Target, adenylosuccinate synthase from Brachyspira (possibly one domain of it): MKKIKKITHSDLCRLTAKYFLESIALIEYKCLLVKENPDVLIFDNYSNTTLYEIKTDVKDFRRDLLKPHRIVYKLDSKMRIETFKSSIGTNRYYVCPEGLIKKEDLPIGWGLIWYYDNGNFKIQKKSGAFKIDKGLENRLLINTIKRINHGKCSNILIRDYIEYE

Starting design, an 87-residue minibinder and the first reference: SALDELTLTQRVQLAFALGADGTQESARQALAVFANIAQHINPAYRGEGADVGRRFRAEVERLARGETTDVEELVEITLDLFEVLDQ

Predicted complex (target, then binder):
Amino acid sequence: MKKIKKITHSDLCRLTAKYFLESIALIEYKCLLVKENPDVLIFDNYSNTTLYEIKTDVKDFRRDLLKPHRIVYKLDSKMRIETFKSSIGTNRYYVCPEGLIKKEDLPIGWGLIWYYDNGNFKIQKKSGAFKIDKGLENRLLINTIKRINHGKCSNILIRDYIEYE
Amino acid sequence: SALDELTLTQRVQLAFALGADGTQESARQALAVFANIAQHINPAYRGEGADVGRRFRAEVERLARGETTDVEELVEITLDLFEVLDQ
Repeated sequence: MKKIKKITHSDLCRLTAKYFLESIALIEYKCLLVKENPDVLIFDNYSNTTLYEIKTDVKDFRRDLLKPHRIVYKLDSKMRIETFKSSIGTNRYYVCPEGLIKKEDLPIGWGLIWYYDNGNFKIQKKSGAFKIDKGLENRLLINTIKRINHGKCSNILIRDYIEYE
Repeated sequence: SALDELTLTQRVQLAFALGADGTQESARQALAVFANIAQHINPAYRGEGADVGRRFRAEVERLARGETTDVEELVEITLDLFEVLDQ
């Protein structure tokens, strides 16, 4: 029996968020403001964002590739690939148990990270830079502030680099 | 061409996205990408793989003609194509 059958999607989401946390991580963030909830979205100290999409099943990965929001490229009039759509995440990675997804399976521009049973993560392919919808990212942060104000923090990690009181 | 730089997985994703976009121009572009995919399908996939490829092209051609297509059927055909490619 492969050990990857033991880790759940939610467990891997939280492990990914903790491992890569820079400033703020949103985890399995359900919000009516977005059509597709991010599994893990991490903001760095410079407002750059990294989207991590967690896959623990190859059929789920293949179906995700077909979702319209994942497709930000089209062909121009000269049959060349052109970015036409903004979304969330300057950098975007699929994260999966070791070997589930290979580099050659990736959609254009996405990186790949493997999770190992020993708790380590290793980048198999670095992400390119994607066109972002900064307004939508800001609305997610505004929503996050409101949730914190109402004590709803279970899906939010914040790195404790504090200039305090 | 730019398509020659893409993996088969990436070409399949692009073709599906264009076919599902809902405009005649996007459907025309999807047909061009699918024609490219068909040229690269390995002969070792002739049985089941060839049938899946024909089904995919047929649905994209219906979209290009302005005919209504079942998006769920296009998704299933595409998933079947991925299963063939994964083997």

The site on the target combines three kinds of surface. Helical residues supply a basic and nonpolar patch (Arg62, Arg63, Leu65, Leu66, Arg70) and an acidic pair (Glu104, Asp105). Strands contribute Tyr73 to Asp76 and Met79 to Ile81, and loops add Ile71, Ser77 and the stretch from Leu106 to Ile108. The binder meets this surface mainly with helix 1 and helix 4, helped by its N-terminal loop and helix 2. Structures here are computed, and so is every verdict on whether an edit raises, lowers or preserves binding; nothing is measured.

### Variant 1: V75F

The predicted effect of V75F on binding is neutral. In the reference, the binder's Val75, on helix 4, makes only marginal contact with the target's Leu66. Phe75 reaches further and lies against both Arg63 and Leu66, but the binder's Thr78 and Leu79 lose their own contacts with Leu66. The larger ring probably replaces its neighbors' contacts more than it adds to them. The reference stays as it is.

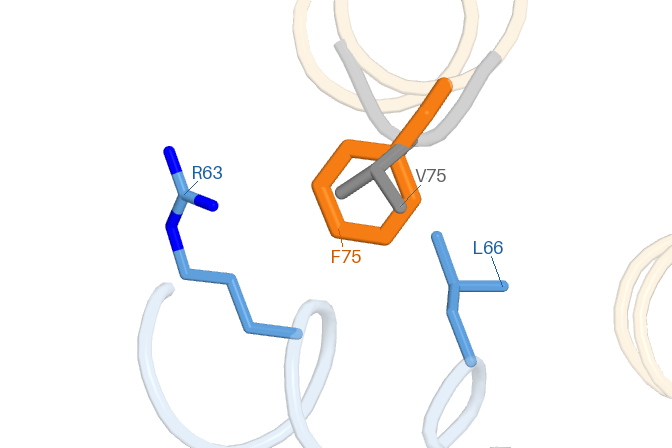
Close-up of V75F beside target residues Arg63 and Leu66, with the old side chain in gray, the new one in orange and the target in blue. In every panel, a dashed line is a polar contact in that particular model; the text goes by what most predictions agree on, which may be fewer bonds.

### Variant 2: T9H/L18M

Flagging T9H/L18M: probably tighter than the reference, by prediction. Both edits are on helix 1. Thr9 rests against the target's Asp105, and His9 keeps that contact. Leu18 packs against Leu75, while Met18 covers Leu75 and also touches Lys74. The longer, flexible methionine may simply reach more of the strand, but the edits arrive together and neither can be credited alone. Both are carried forward in the new reference.

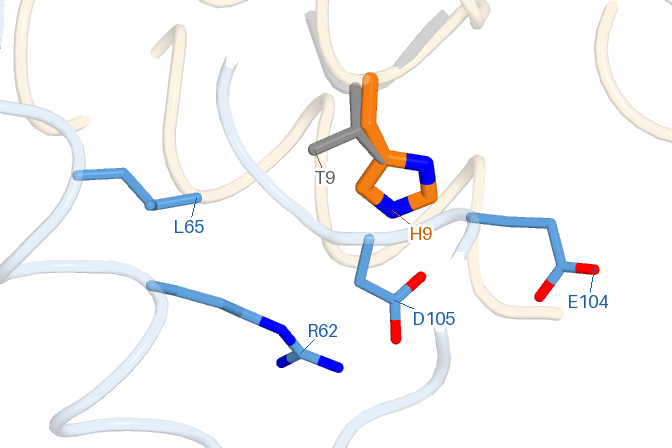
Close-up of T9H, with target residues Arg62, Leu65, Glu104 and Asp105.

### Variant 3: F16M

Variant F16M is annotated as strongly affinity-lowering, a computed verdict. Phe16, on helix 1, packs against the target's Leu66 and Ile71 in the reference. With Met16 the predicted complex is too uncertain for its contacts to be read. Methionine is also nonpolar, so the likely loss is the broad, flat aromatic face. Phe16 is retained.

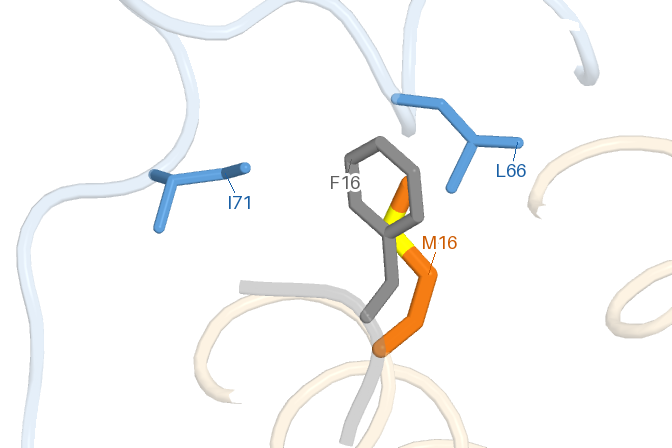
Close-up of F16M, with target residues Leu66 and Ile71.

### Variant 4: F16E/Q29Y

Note: F16E/Q29Y is expected to weaken the complex with the target severely. Phe16 again gives up its place against Leu66 and Ile71, this time to a charged side chain. On helix 2, Gln29 packs against Leu75, and its side chain hydrogen-bonds to the backbone of Asp76. Neither new residue is placed reliably. Glutamate has no aromatic face and brings charge to a nonpolar patch, a plausible source of loss, though the share due to Q29Y cannot be separated. The reference is unchanged.

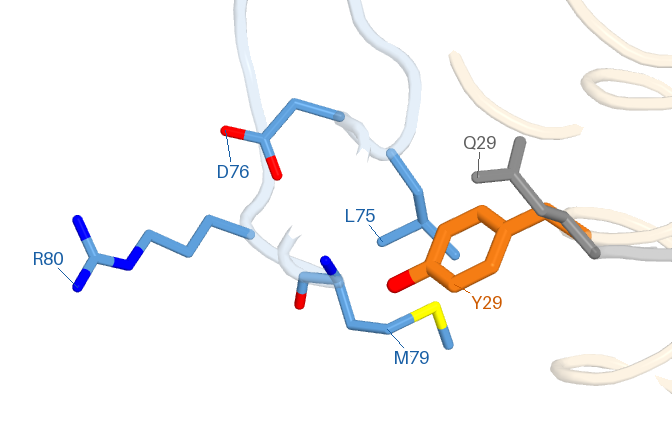
Close-up of Q29Y, laid onto the earlier design's pose, with target residues Leu75, Asp76, Met79 and Arg80.

### Variant 5: V33A

Introduced into this binder, V33A is predicted to be a major setback for binding. Val33, on helix 2, only grazes the target's Leu75, and the model gives no dependable position for Ala33. So slight a contact does not explain so large a drop. The smaller side chain may disturb packing within the binder itself, but the interface contacts cannot show this. Val33 stays.

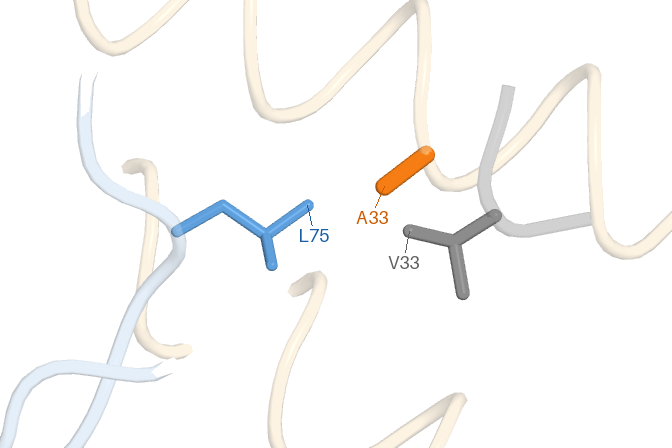
Close-up of V33A, laid onto the earlier design's pose, with target residue Leu75.

### Variant 6: T7Y

The predicted effect of T7Y on binding is strongly negative. Thr7 sits in the N-terminal loop, where its side chain hydrogen-bonds to the backbone of the target's Glu104. No trustworthy arrangement emerges for Tyr7. Tyrosine also has a hydroxyl group, so the likelier problem is its bulk at a position occupied by a small residue. The reference keeps Thr7.

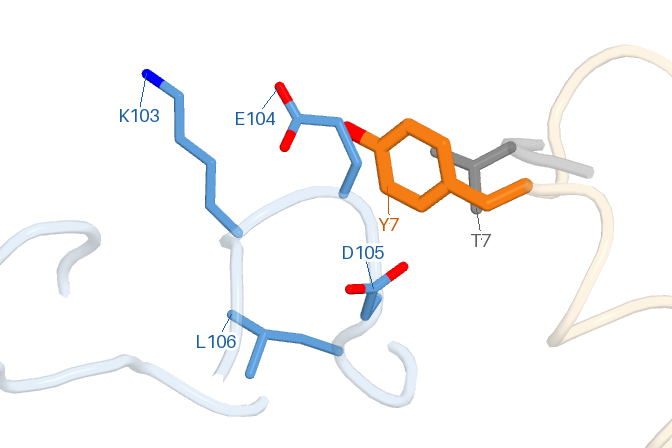
Close-up of T7Y, with target residues Lys103, Glu104, Asp105 and Leu106.

### Variant 7: F82A

Flagging F82A: probably much looser than the reference, according to the model. Phe82, on helix 4, packs against Arg62, Leu65 and Leu66 of the target. Alanine is too small to cover that area, and the contacts of the variant cannot be read with confidence. The loss of a large nonpolar surface is the probable reason. Phe82 remains.

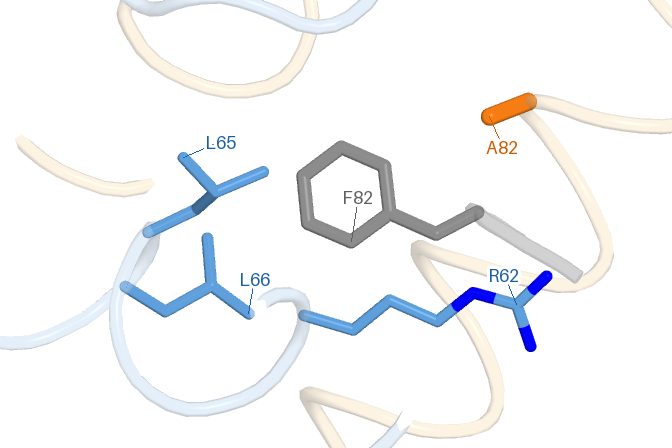
Close-up of F82A, with target residues Arg62, Leu65 and Leu66.

### Variant 8: M18E/F82V

Variant M18E/F82V is annotated, again by computation, as strongly affinity-lowering. Met18 spans Lys74 and Leu75, and Phe82 covers Arg62, Leu65 and Leu66. The predicted positions of Glu18 and Val82 are both unreliable. Glutamate could in principle attract Lys74, but it gives up nonpolar contact with Leu75; valine offers far less surface than phenylalanine. Reduced nonpolar cover is a reasonable inference for the pair, without dividing the blame. The reference stands.

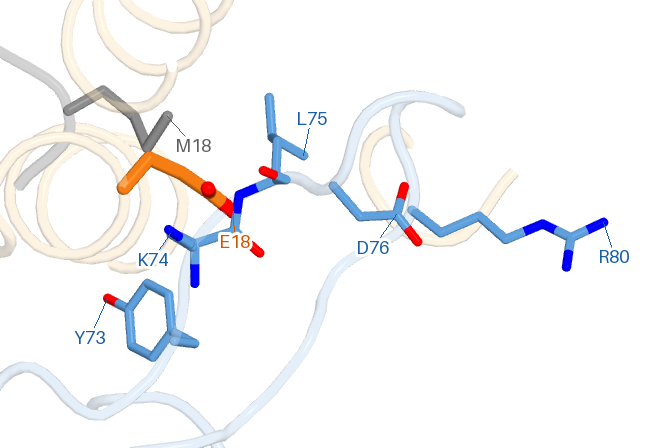
Close-up of M18E, laid onto the earlier design's pose, with target residues Tyr73, Lys74, Leu75, Asp76 and Arg80.

### Variant 9: A2W/D86R

Note: A2W/D86R is expected to weaken the complex with the target by a wide margin. Ala2, in the N-terminal loop, packs against Ile81. Asp86, near the other end of the chain, forms a salt bridge with the target's Arg62, although it also lies close to the like-charged Asp105. Neither replacement settles into a pose that can be trusted. Arg86 would swap attraction to Arg62 for repulsion, which may contribute, but the effect of Trp2 is not isolated. Neither edit is kept.

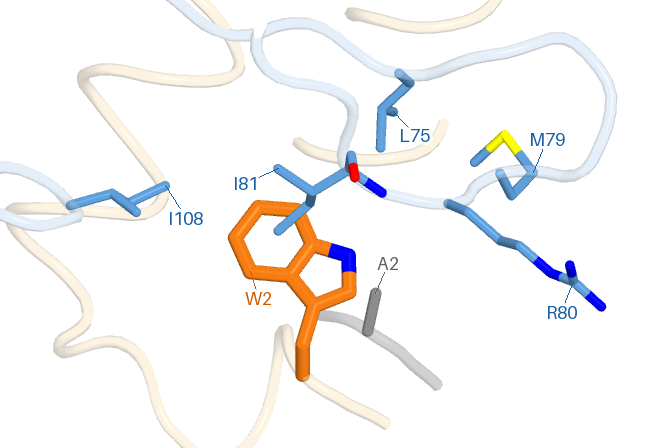
Close-up of A2W, laid onto the earlier design's pose, with target residues Leu75, Met79, Arg80, Ile81 and Ile108.

### Variant 10: A2P/A15M

Introduced into this binder, A2P/A15M is a predicted improvement for binding. Pro2 packs against Met79, where Ala2 met Ile81. Position 15, on helix 1, has no steady target contact with either residue. Elsewhere Glu83 gains a salt bridge with Arg62, while Leu6 loses Ile108, Gln10 loses Pro107 and Phe16 loses Ile71. This mixed balance does not explain the gain, and the edits are not separated. Both join T9H/L18M in the new reference.

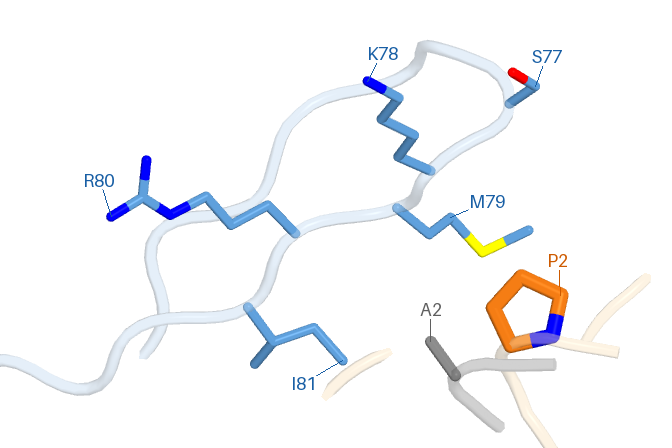
Close-up of A2P, with target residues Ser77, Lys78, Met79, Arg80 and Ile81.

### Variant 11: L14N/M18L

The predicted effect of L14N/M18L on binding is strongly negative. In the current reference Leu14 packs against Tyr73 and Met18 against Leu75, both from helix 1. The variant yields no interface clear enough to interpret. M18L restores the starting residue, whereas L14N puts a polar amide against a largely nonpolar surface. That polarity may be costly, but the pair does not prove it. The reference remains.

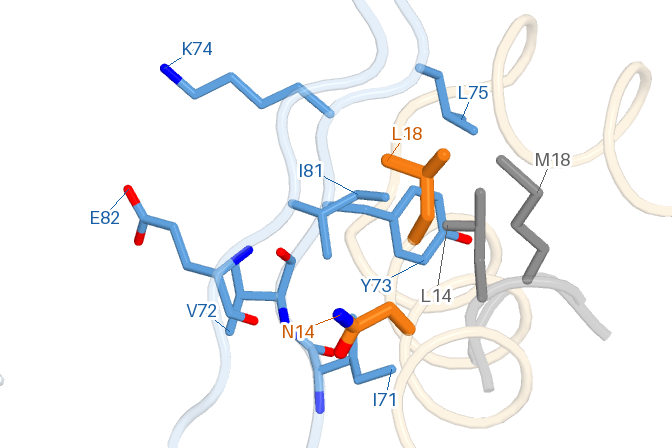
Close-up of L14N/M18L, laid onto the earlier design's pose, with target residues Ile71 to Leu75, Ile81 and Glu82.

### Variant 12: L14M

Flagging L14M: probably far looser than the reference, on the model's estimate. Here the contacts point the other way. Leu14 packs against Tyr73 alone, while Met14 touches Tyr73, Leu75 and Ile81. More contacts accompany a much poorer prediction, so the contacts do not explain the result. Polarity cannot be the whole story at this position either; perhaps the compact, branched shape of leucine matters. Leu14 is kept.

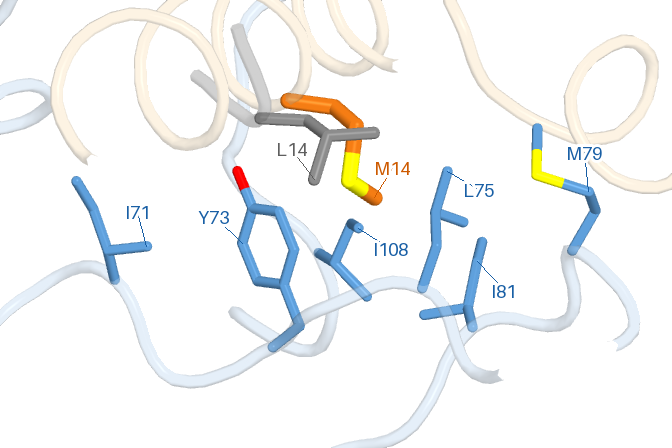
Close-up of L14M, with target residues Ile71, Tyr73, Leu75, Met79, Ile81 and Ile108.

### Variant 13: T7Y, in the current reference

In its new setting, variant T7Y is annotated as strongly affinity-lowering, as computed. Thr7 now makes only slight contact with Glu104, without the hydrogen bond seen earlier, so there is less to lose. Tyr7 still has no reliable placement. The repeated result fits the inference that tyrosine is too bulky here. Thr7 stays.

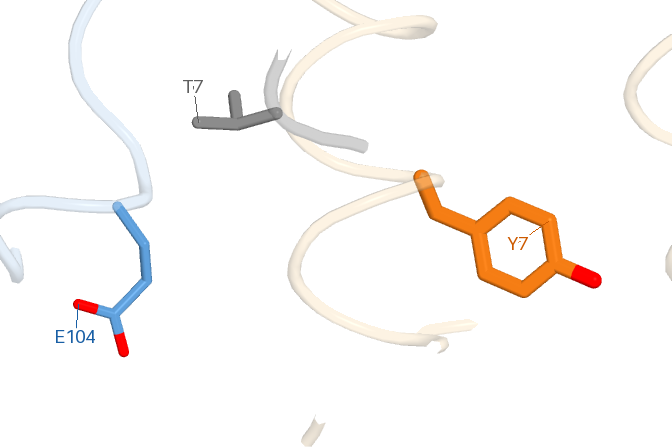
Close-up of T7Y, laid onto the earlier design's pose, with target residue Glu104.

### Variant 14: L14R/E83R

Note: L14R/E83R is expected to weaken the complex with the target greatly. Leu14 packs against Tyr73, and Glu83, on helix 4, holds a salt bridge with the target's Arg62. Neither arginine can be positioned with confidence. Arg83 would set like charges against each other where opposites attracted, a likely penalty, but Arg14 also removes a leucine and the two effects are not separated. The reference is unchanged.

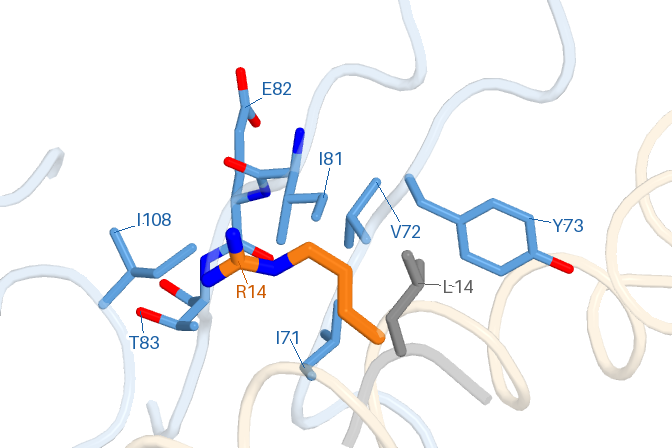
Close-up of L14R, laid onto the earlier design's pose, with target residues Ile71 to Tyr73, Ile81 to Thr83 and Ile108.

### Variant 15: H9T

Introduced into this binder, H9T is predicted to be a large improvement for binding. It returns position 9 to its starting residue, and Thr9 packs against Asp105 just as His9 does. The differences lie around it: Leu6 regains Ile108, Gln10 regains Pro107 and Met18 regains Lys74. The smaller threonine may let these neighbors settle closer to the target. As a single edit, H9T earns the credit in this setting. The new reference carries A2P, A15M and L18M, with Thr9 restored.

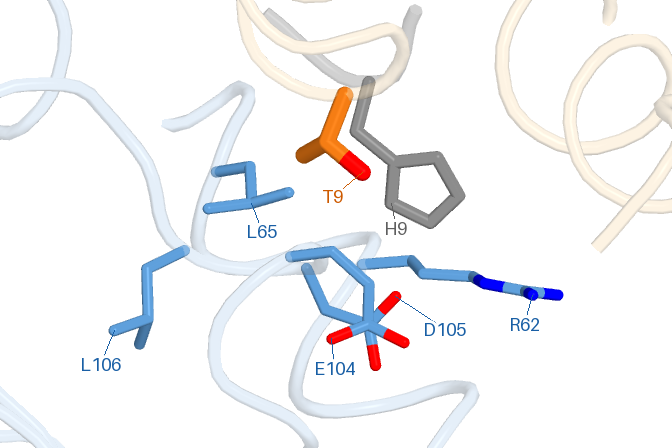
Close-up of H9T, with target residues Arg62, Leu65, Glu104, Asp105 and Leu106.

### Variant 16: T7N/T9K

The predicted effect of T7N/T9K on binding is negative, plainly though not drastically. Thr7 touches Glu104 and Leu106 only lightly, whereas the side chain of Asn7 hydrogen-bonds to the backbone of Glu104. Thr9 packs against Asp105, and Lys9 forms a salt bridge with it. Phe82 also gains Leu65, while Asp86 comes close to the like-charged Asp105. Most of these changes look favorable, so the contacts do not explain the decline. The longer side chain at position 9 may crowd its surroundings, but the edits are not separated. Neither is carried forward.

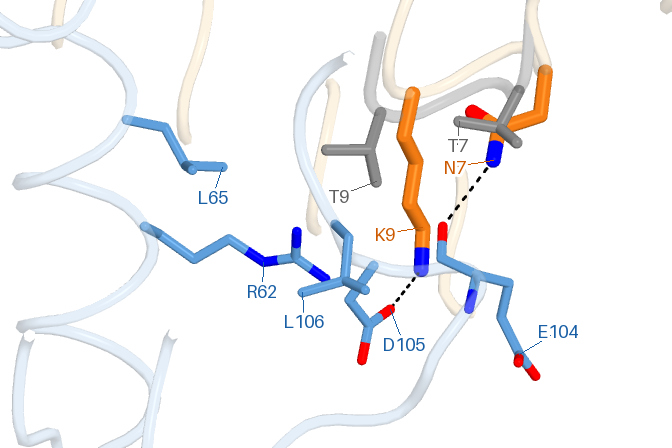
Close-up of T7N/T9K, with target residues Arg62, Leu65, Glu104, Asp105 and Leu106.

### The final design

The last reference is therefore the overall best. It differs from the starting design by A2P, A15M and L18M, and is predicted to bind far better.

Final design: SPLDELTLTQRVQLMFAMGADGTQESARQALAVFANIAQHINPAYRGEGADVGRRFRAEVERLARGETTDVEELVEITLDLFEVLDQ

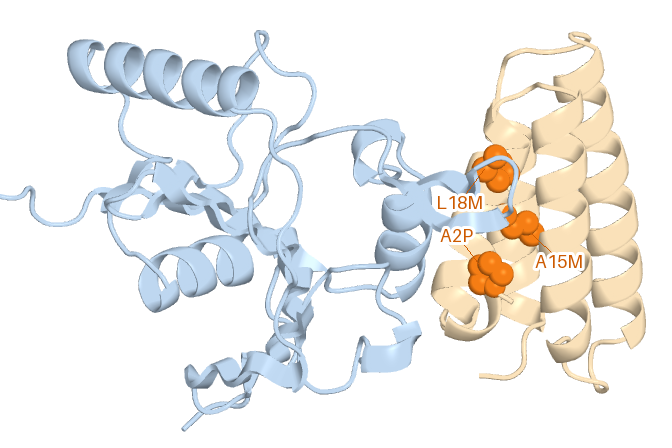
The whole final complex, with the target in pale blue, the binder in pale orange and the side chains that differ from the starting design as orange spheres.

### What this target wants from a binder

The predictions favor a nonpolar core on helix 1. Position 14 appears to need leucine: methionine alone is predicted to be much worse, and asparagine and arginine fail in combinations. Position 16 favors phenylalanine, whose aromatic face meets Leu66; methionine does not replace it. Methionine at 18 suits Lys74 and Leu75 in the final design, though its advantage over leucine is never isolated.

On helix 4, Phe82 supplies broad cover over Arg62, and alanine is far too small. Position 75 is more tolerant, since valine and phenylalanine are predicted to perform about equally. Acidic residues suit the target's arginines: Glu76 pairs with Arg63 and Glu83 with Arg62. Reversing charge at 83 or 86 looks unwise, although both reversals are tried only alongside other edits.

Near Glu104 and Asp105, small residues are favored. Threonine at 9 is predicted to be much better than histidine in the later setting, and tyrosine at 7 does badly twice. An added hydrogen bond or salt bridge here does not guarantee a gain, as T7N/T9K shows. Gln10 and Gln13 hydrogen-bond through their side chains to the backbones of Leu106 and Leu65, and Gln29 to that of Asp76. Keeping them is sensible, though 10 and 13 are never varied and 29 only in a pair.

Val33 deserves to stay despite its slight contact with the target. Proline at 2 and methionine at 15 accompany a predicted gain, but their separate contributions remain unknown.